# Swapping side chains on an antibody against an RsaL-like protein

The target, a bacterial RsaL-like HTH domain-containing protein: MGKSMGGKSPKLICRTGQEARELRHKFGLNQVDFWGQIEVTQSGGSRYESGRRMPDQVTLLLHLAYGTERQANMLLAHLRQREE

The starting antibody Fv: VH: QVQLQQSDAELVKPGASVKISCKASGYTFTDYYMHWAKQKPEQGLEWIGYIYPKSGSTKYNEKFKGKATLTADKSSSTAYMQLNSLTSEDSAVYFCKRSFFGHWGQGTTLTVSS VL: DIQMTQSPASLSVSVGETVTITCRASENSNPLVAWYQQKQGKSPQLLVYAVRKLADGVPSRFSGSGSGTQYSLKINSLQSEDFGSYYCQHVYDFTVTFGGGTRLEIK

Computed backbone of the complex, before any changes:
Amino acid sequence: MGKSMGGKSPKLICRTGQEARELRHKFGLNQVDFWGQIEVTQSGGSRYESGRRMPDQVTLLLHLAYGTERQANMLLAHLRQREE
Amino acid sequence: QVQLQQSDAELVKPGASVKISCKASGYTFTDYYMHWAKQKPEQGLEWIGYIYPKSGSTKYNEKFKGKATLTADKSSSTAYMQLNSLTSEDSAVYFCKRSFFGHWGQGTTLTVSS
Amino acid sequence: DIQMTQSPASLSVSVGETVTITCRASENSNPLVAWYQQKQGKSPQLLVYAVRKLADGVPSRFSGSGSGTQYSLKINSLQSEDFGSYYCQHVYDFTVTFGGGTRLEIK
Repeated sequence: MGKSMGGKSPKLICRTGQEARELRHKFGLNQVDFWGQIEVTQSGGSRYESGRRMPDQVTLLLHLAYGTERQANMLLAHLRQREE
Repeated sequence: QVQLQQSDAELVKPGASVKISCKASGYTFTDYYMHWAKQKPEQGLEWIGYIYPKSGSTKYNEKFKGKATLTADKSSSTAYMQLNSLTSEDSAVYFCKRSFFGHWGQGTTLTVSS
Repeated sequence: DIQMTQSPASLSVSVGETVTITCRASENSNPLVAWYQQKQGKSPQLLVYAVRKLADGVPSRFSGSGSGTQYSLKINSLQSEDFGSYYCQHVYDFTVTFGGGTRLEIK
């Protein structure tokens, strides 16, 4: 407890659209269902999977929605302990 | 259309090993995880584990470590599950399944009988 | 390890009635719950995935709901072809746990 307080984000499960596509296939979801969970359209998700850079907010939402319980909780704890 | 065709029923003696196959078609085999599950008659389903054919990476339910071995052959689009040191407790129907939310094979009945 | 408690274990109901089957996880779950229907002698068939999304071809009388540790499958206006067994599936930490099953008998 107490290390990297507010300075360092946990390592995210998806940093690129290709990593997101691999995760989607791991679950067996189509693009509408996978991306829709975080309010991204199918066409937007398709562009990410094809190489368009994902905004930081999208990478955070994927982590919260699809990470393990521990991964999601670590990110949530980080976000709630913001630096002043 | 996704199809998972499993090998025929097996009748084997205690102590033997068996290798059950699951041949995939209708999708890119190496892109999706393959899961295996066990169902004894009139009982629930138990998850055995999965394999990712692209890398050969596996994850097992602790209960089945040492009992089950999962492999995949990319060239034939076929996943395999080997069960070792069979006992009557291994008599069940075994299913392959694509991904967490996916299609199931038709099942392979294994009967272990002395 | 996570436990899934599915209830009821069996249920006998008439055509046209509404049925609710529940699954409770021993730990909080993200929306990675699925429901399967299994007819006697057949493999399970996906009904609902990601808590509430219907699989292709599944009638709208089926619906899924829930959050946290409690999830439900509802069948409105039960039809004779709906008898069989139902199983919930939870994904936690990339492992899978099934509920104990519910046998649905139609009077």

The starting design sat over the target's helical H25, K26 and F27, reaching out to L29, D33, T68 and E69. Binder residues are labelled VH or VL, all others are the target's, and numbering runs sequentially along each chain. Every structure and binding outcome here came from a model; none was measured.

## 1. VH positions 33 and 99

The first step swapped VH Y to K at position 33 and S to I at position 99. VH Y33 had rested against K26, and VH S99 had hydrogen-bonded to the H25 backbone.

Put simply, the pair was predicted to stick far less tightly than the starting design, which stayed. No reliable pose emerged. Lysine might have repelled K26, and isoleucine lacks serine's hydroxyl, but the effects could not be separated.

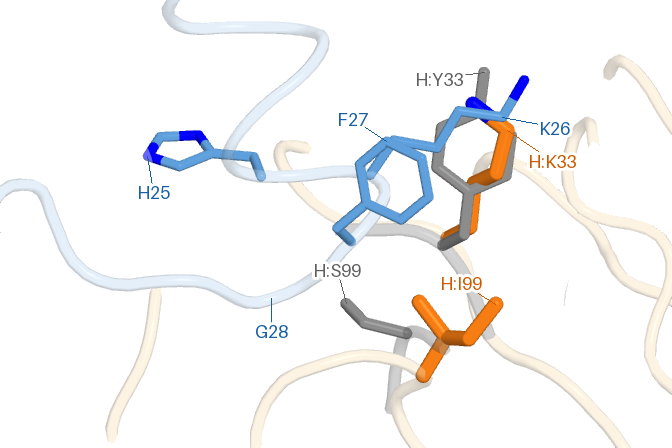
VH Y33K and S99I laid onto the earlier pose near H25 to G28, with old side chains gray, new ones orange and target residues blue. These views use one predicted model apiece and draw its polar contacts as dashes; the text follows the consensus of the predictions, so the two can differ.

## 2. VL position 49

Next came VL Y to H at position 49, a framework site where tyrosine lay against L29 and D33 and hydrogen-bonded to D33.

The swap appeared beneficial to predicted binding and was carried forward. Histidine, also a polar ring, made the same contacts, so they did not explain the gain.

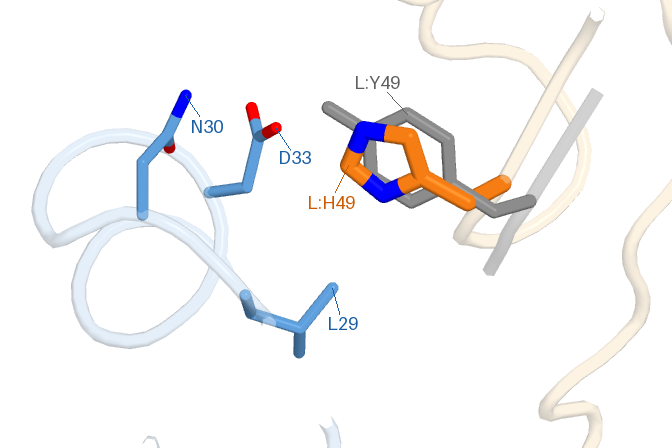
VL Y49H with L29, N30 and D33.

## 3. VH position 50

This step tried VH Y to N at position 50, where the ring only grazed K26.

Once asparagine was in, the modelled binder held more loosely than the best design so far, and tyrosine stayed. VH N50 made no lasting target contact, although VH S99 now met F27. Perhaps the ring had supported neighbouring side chains.

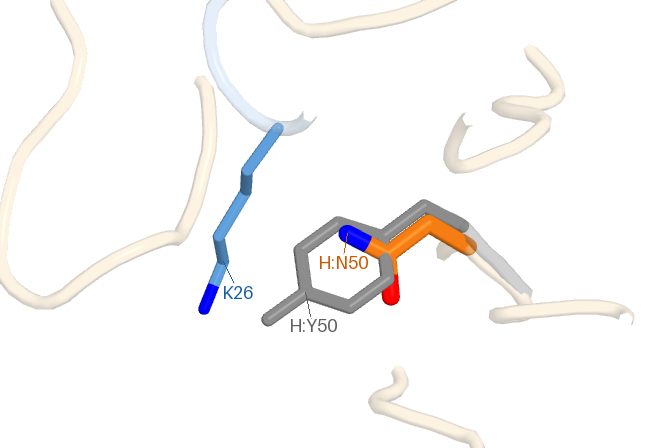
VH Y50N with K26.

## 4. VL position 31

Here the swap was VL P to F at position 31. The proline had no consistent contact with the target.

With phenylalanine in the binder, predicted affinity rose, and this became the best design so far. The ring settled against Q37, A65 and Y66, probably burying surface that proline could not reach.

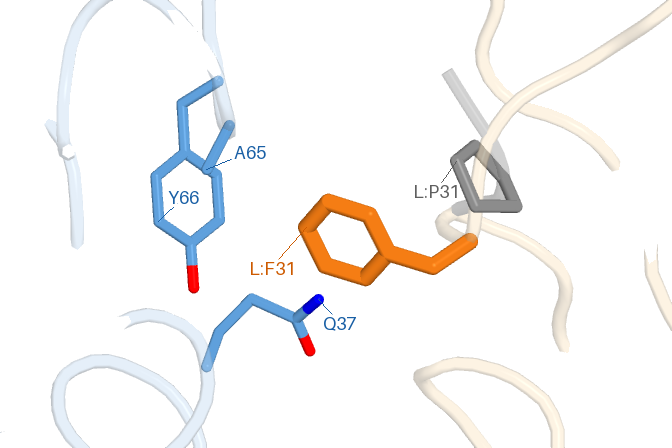
VL P31F with Q37, A65 and Y66.

## 5. VL position 93

Then came VL D to N at position 93. Aspartate touched T68 and hydrogen-bonded to the E69 backbone.

There was reason to expect binding neither stronger nor weaker, and the swap was not kept. Asparagine preserved both contacts, suggesting that the charge mattered little.

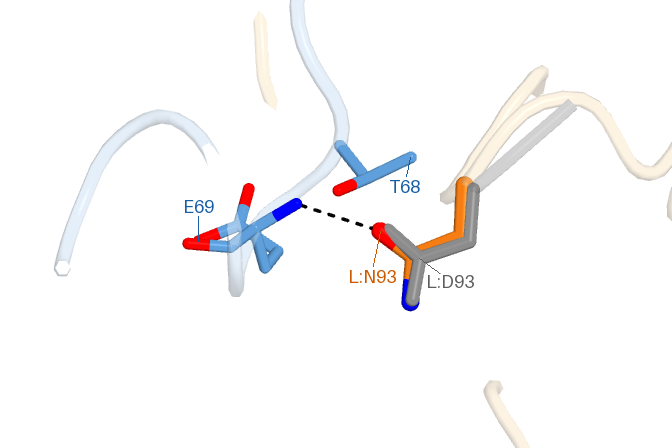
VL D93N with T68 and E69.

## 6. VH position 32 and VL position 94

This step paired VH Y to E at position 32 with VL F to Y at position 94. VH Y32 leaned on H25 and hydrogen-bonded to it; VL F94 lay against K26, F27 and T68.

In short, the modelled binder stuck less tightly, and both swaps were dropped. Each new residue kept the old contacts, VL Y94 added a hydrogen bond to the Y66 backbone, and VL K53 formed a salt bridge with D33. However, VH F100 lost its backbone hydrogen bond with K26. That may have outweighed the gains, though neither swap could be singled out.

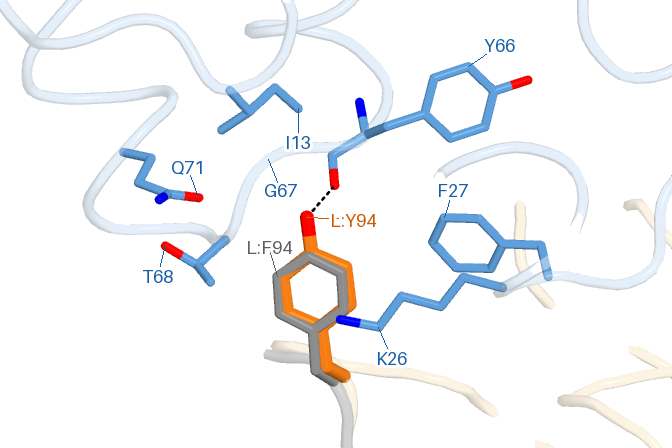
VL F94Y with K26, F27, Y66 and T68.

## 7. VL position 31

Next was VL F to L at position 31, replacing the ring against Q37, A65 and Y66.

Leucine appeared detrimental to computed binding, so phenylalanine stayed. The smaller side chain only brushed Q37. Hydrophobicity without reach was apparently insufficient.

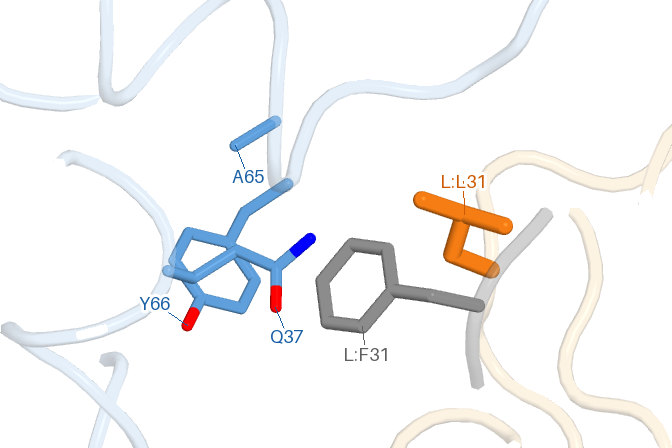
VL F31L with Q37, A65 and Y66.

## 8. VH position 100 and VL position 92

This step combined VH F to W at position 100 with VL Y to I at position 92. VH F100 pressed on K26 and F27 and shared a backbone hydrogen bond with K26; VL Y92 touched E69.

Once both were in, the binder was predicted to bind far more loosely, and neither was kept. The model found no convincing pose. Tryptophan may have crowded the centre of the interface, but it was never tested alone.

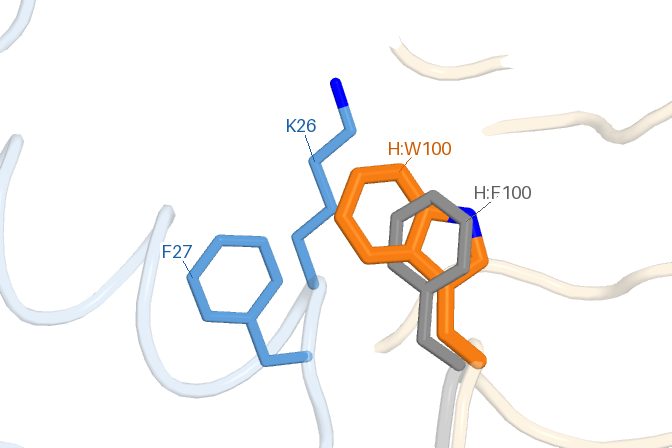
VH F100W with K26 and F27.

## 9. VL position 31

Now came VL F to E at position 31, again replacing the ring on Q37, A65 and Y66.

With glutamate there, predicted affinity fell, and the best design so far stood. VL E31 made no stable target contact, while VH S99 picked up F27. As with leucine, losing the ring's broad packing was the likely cost.

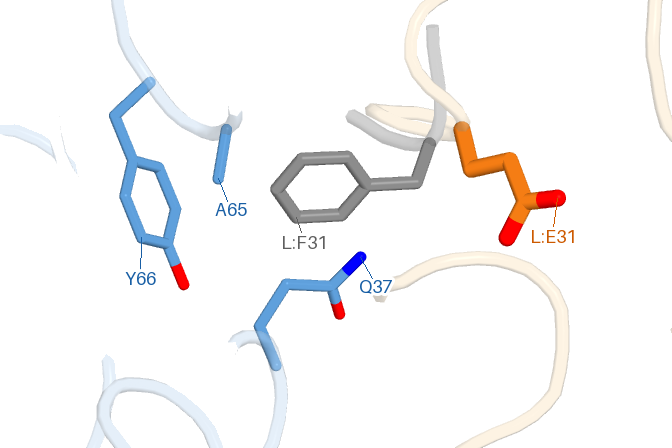
VL F31E with Q37, A65 and Y66.

## 10. VH position 99

This swap was VH S to G at position 99, removing the side chain bonded to the H25 backbone.

There was reason to expect much weaker binding, and serine stayed. Glycine merely skimmed K26, F27 and G28. VH D31 gained contact with H25, but the VH K54 salt bridge to E22 and the VH F100 backbone bond to K26 both disappeared. Serine's hydroxyl probably held the loop in register.

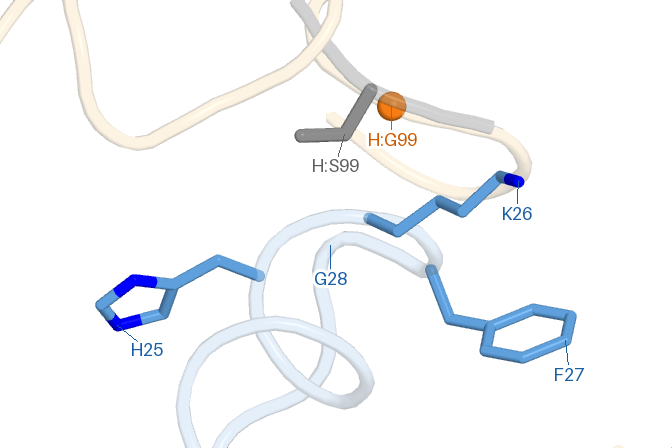
VH S99G with H25, K26, F27 and G28.

## 11. VL position 92

Next came VL Y to N at position 92, where tyrosine rested on E69.

Put simply, the binder was predicted to stick about as before, and the swap was left behind. Asparagine hardly reached E69, so the ring's packing seemed to contribute little.

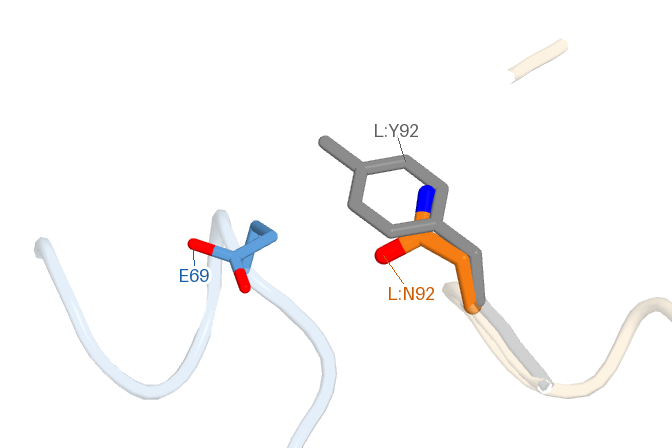
VL Y92N with E69.

## 12. VL position 94

Here we had VL F to Q at position 94, replacing the ring against K26, F27 and T68.

The swap appeared roughly inconsequential for predicted binding and was not adopted. Glutamine gave up that packing but hydrogen-bonded to K26, perhaps an even trade.

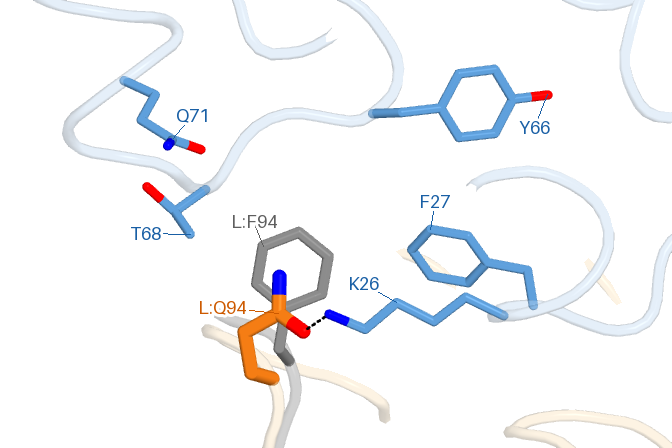
VL F94Q with K26, F27 and T68.

## 13. VH position 32 and VL position 91

This step joined VH Y to I at position 32 with VL V to M at position 91. VH Y32 packed and hydrogen-bonded with H25, while VL V91 scarcely met F27.

With both in place, the modelled binder held far more loosely, and both were discarded. VL M91 packed against F27, but VH I32 lost hold of H25. VH S99 and VH F100 lost their hydrogen bonds, and VH F100 also came off K26. New contacts from VH Y33 to H25, VL N28 to E69 and VL K53 to D33 did not compensate. Either swap might have shifted the central loop.

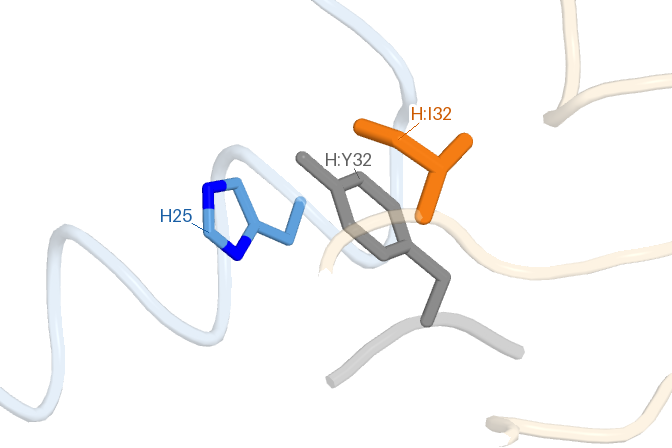
VH Y32I with H25.

## 14. VH position 99 and VL position 31

Then came VH S to P at position 99 with VL F to I at position 31. The serine bonded to the H25 backbone, and the phenylalanine covered Q37, A65 and Y66.

When both went in, predicted affinity fell sharply, with no trustworthy pose, and neither was retained. Proline lacks a hydroxyl and constrains the backbone, while isoleucine is shorter than phenylalanine; either could have contributed.

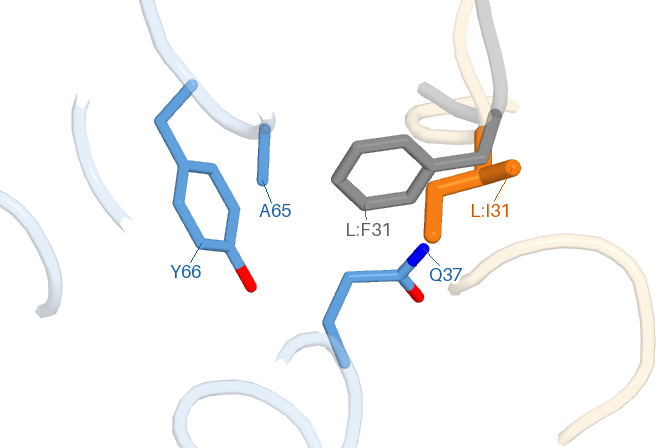
VL F31I laid onto the earlier pose, with Q37, A65 and Y66.

## 15. VH position 99

This step tried VH S to D at position 99, the partner of the H25 backbone.

There was reason to expect far weaker binding, so serine remained. No dependable pose was found. Aspartate is polar, but it is larger, charged and normally unable to donate a hydrogen bond, which probably made it a poor substitute.

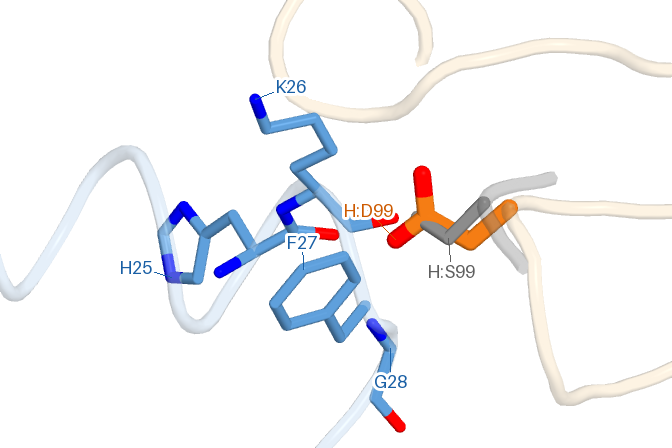
VH S99D with H25, K26, F27 and G28.

## 16. VH positions 32 and 99

Here VH Y to F at position 32 accompanied VH S to G at position 99. Both old residues hydrogen-bonded to H25, and the tyrosine also packed against it.

Put simply, the pair was predicted to stick much less tightly and was dropped. VH F32 lay against H25 and G28 without the hydrogen bond. The changes of step 10 recurred, and VL K53 also left D33. Since glycine alone had caused a large drop, phenylalanine's effect remained unclear.

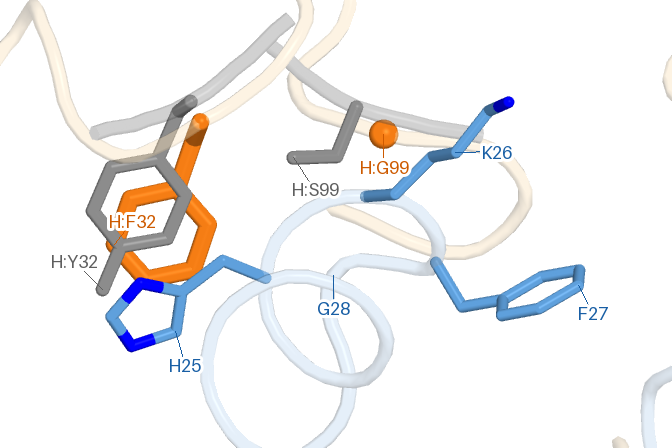
VH S99G and Y32F with H25, K26, F27 and G28.

## 17. VL positions 92 and 94

This step paired VL Y to R at position 92 with VL F to Y at position 94. The tyrosine touched E69, and the phenylalanine lay against K26, F27 and T68.

The pair appeared beneficial to predicted binding and was kept. VL Y94 retained the packing and hydrogen-bonded to the Y66 backbone. VL R92 lay against E69 without a salt bridge, and VL D93 now pressed on E69 despite their like charges. The new bond may have helped, as might arginine's charge near two acids, but neither swap was tested alone.

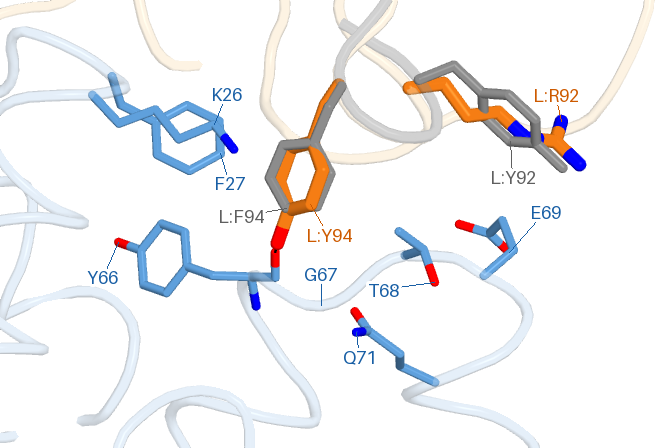
VL F94Y and Y92R with K26, F27, Y66, T68 and E69.

## What the predictions favored

The best design overall came from step 17 and carried VL F31, H49, R92 and Y94. It had a confidently modelled interface and was predicted to bind far better than the start.

Its sequence: VH: QVQLQQSDAELVKPGASVKISCKASGYTFTDYYMHWAKQKPEQGLEWIGYIYPKSGSTKYNEKFKGKATLTADKSSSTAYMQLNSLTSEDSAVYFCKRSFFGHWGQGTTLTVSS VL: DIQMTQSPASLSVSVGETVTITCRASENSNFLVAWYQQKQGKSPQLLVHAVRKLADGVPSRFSGSGSGTQYSLKINSLQSEDFGSYYCQHVRDYTVTFGGGTRLEIK

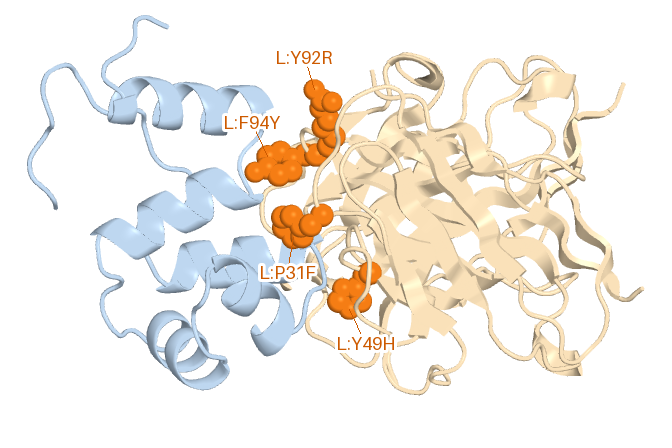
The final complex, with the target pale blue, the binder pale orange and the changed side chains as orange spheres.

The predictions favored an undisturbed grip on H25 to F27: a small hydroxyl at VH 99, backbone hydrogen bonds and aromatic packing from VH F100 and F101, and tyrosines at VH 32, 33 and 50. Of those tyrosines, only VH Y50 was tested alone. Around that core, they favored a large aromatic at VL 31 against Q37 and Y66, histidine at VL 49 beside L29 and D33, and VL R92 together with VL Y94 near E69 and Y66. VL 92, 93 and 94 each tolerated a neutral amide.

The main things to avoid were replacing VH S99, putting a smaller or acidic residue at VL 31, and gaining peripheral contacts at the expense of the hydrogen bonds to the H25 and K26 backbone.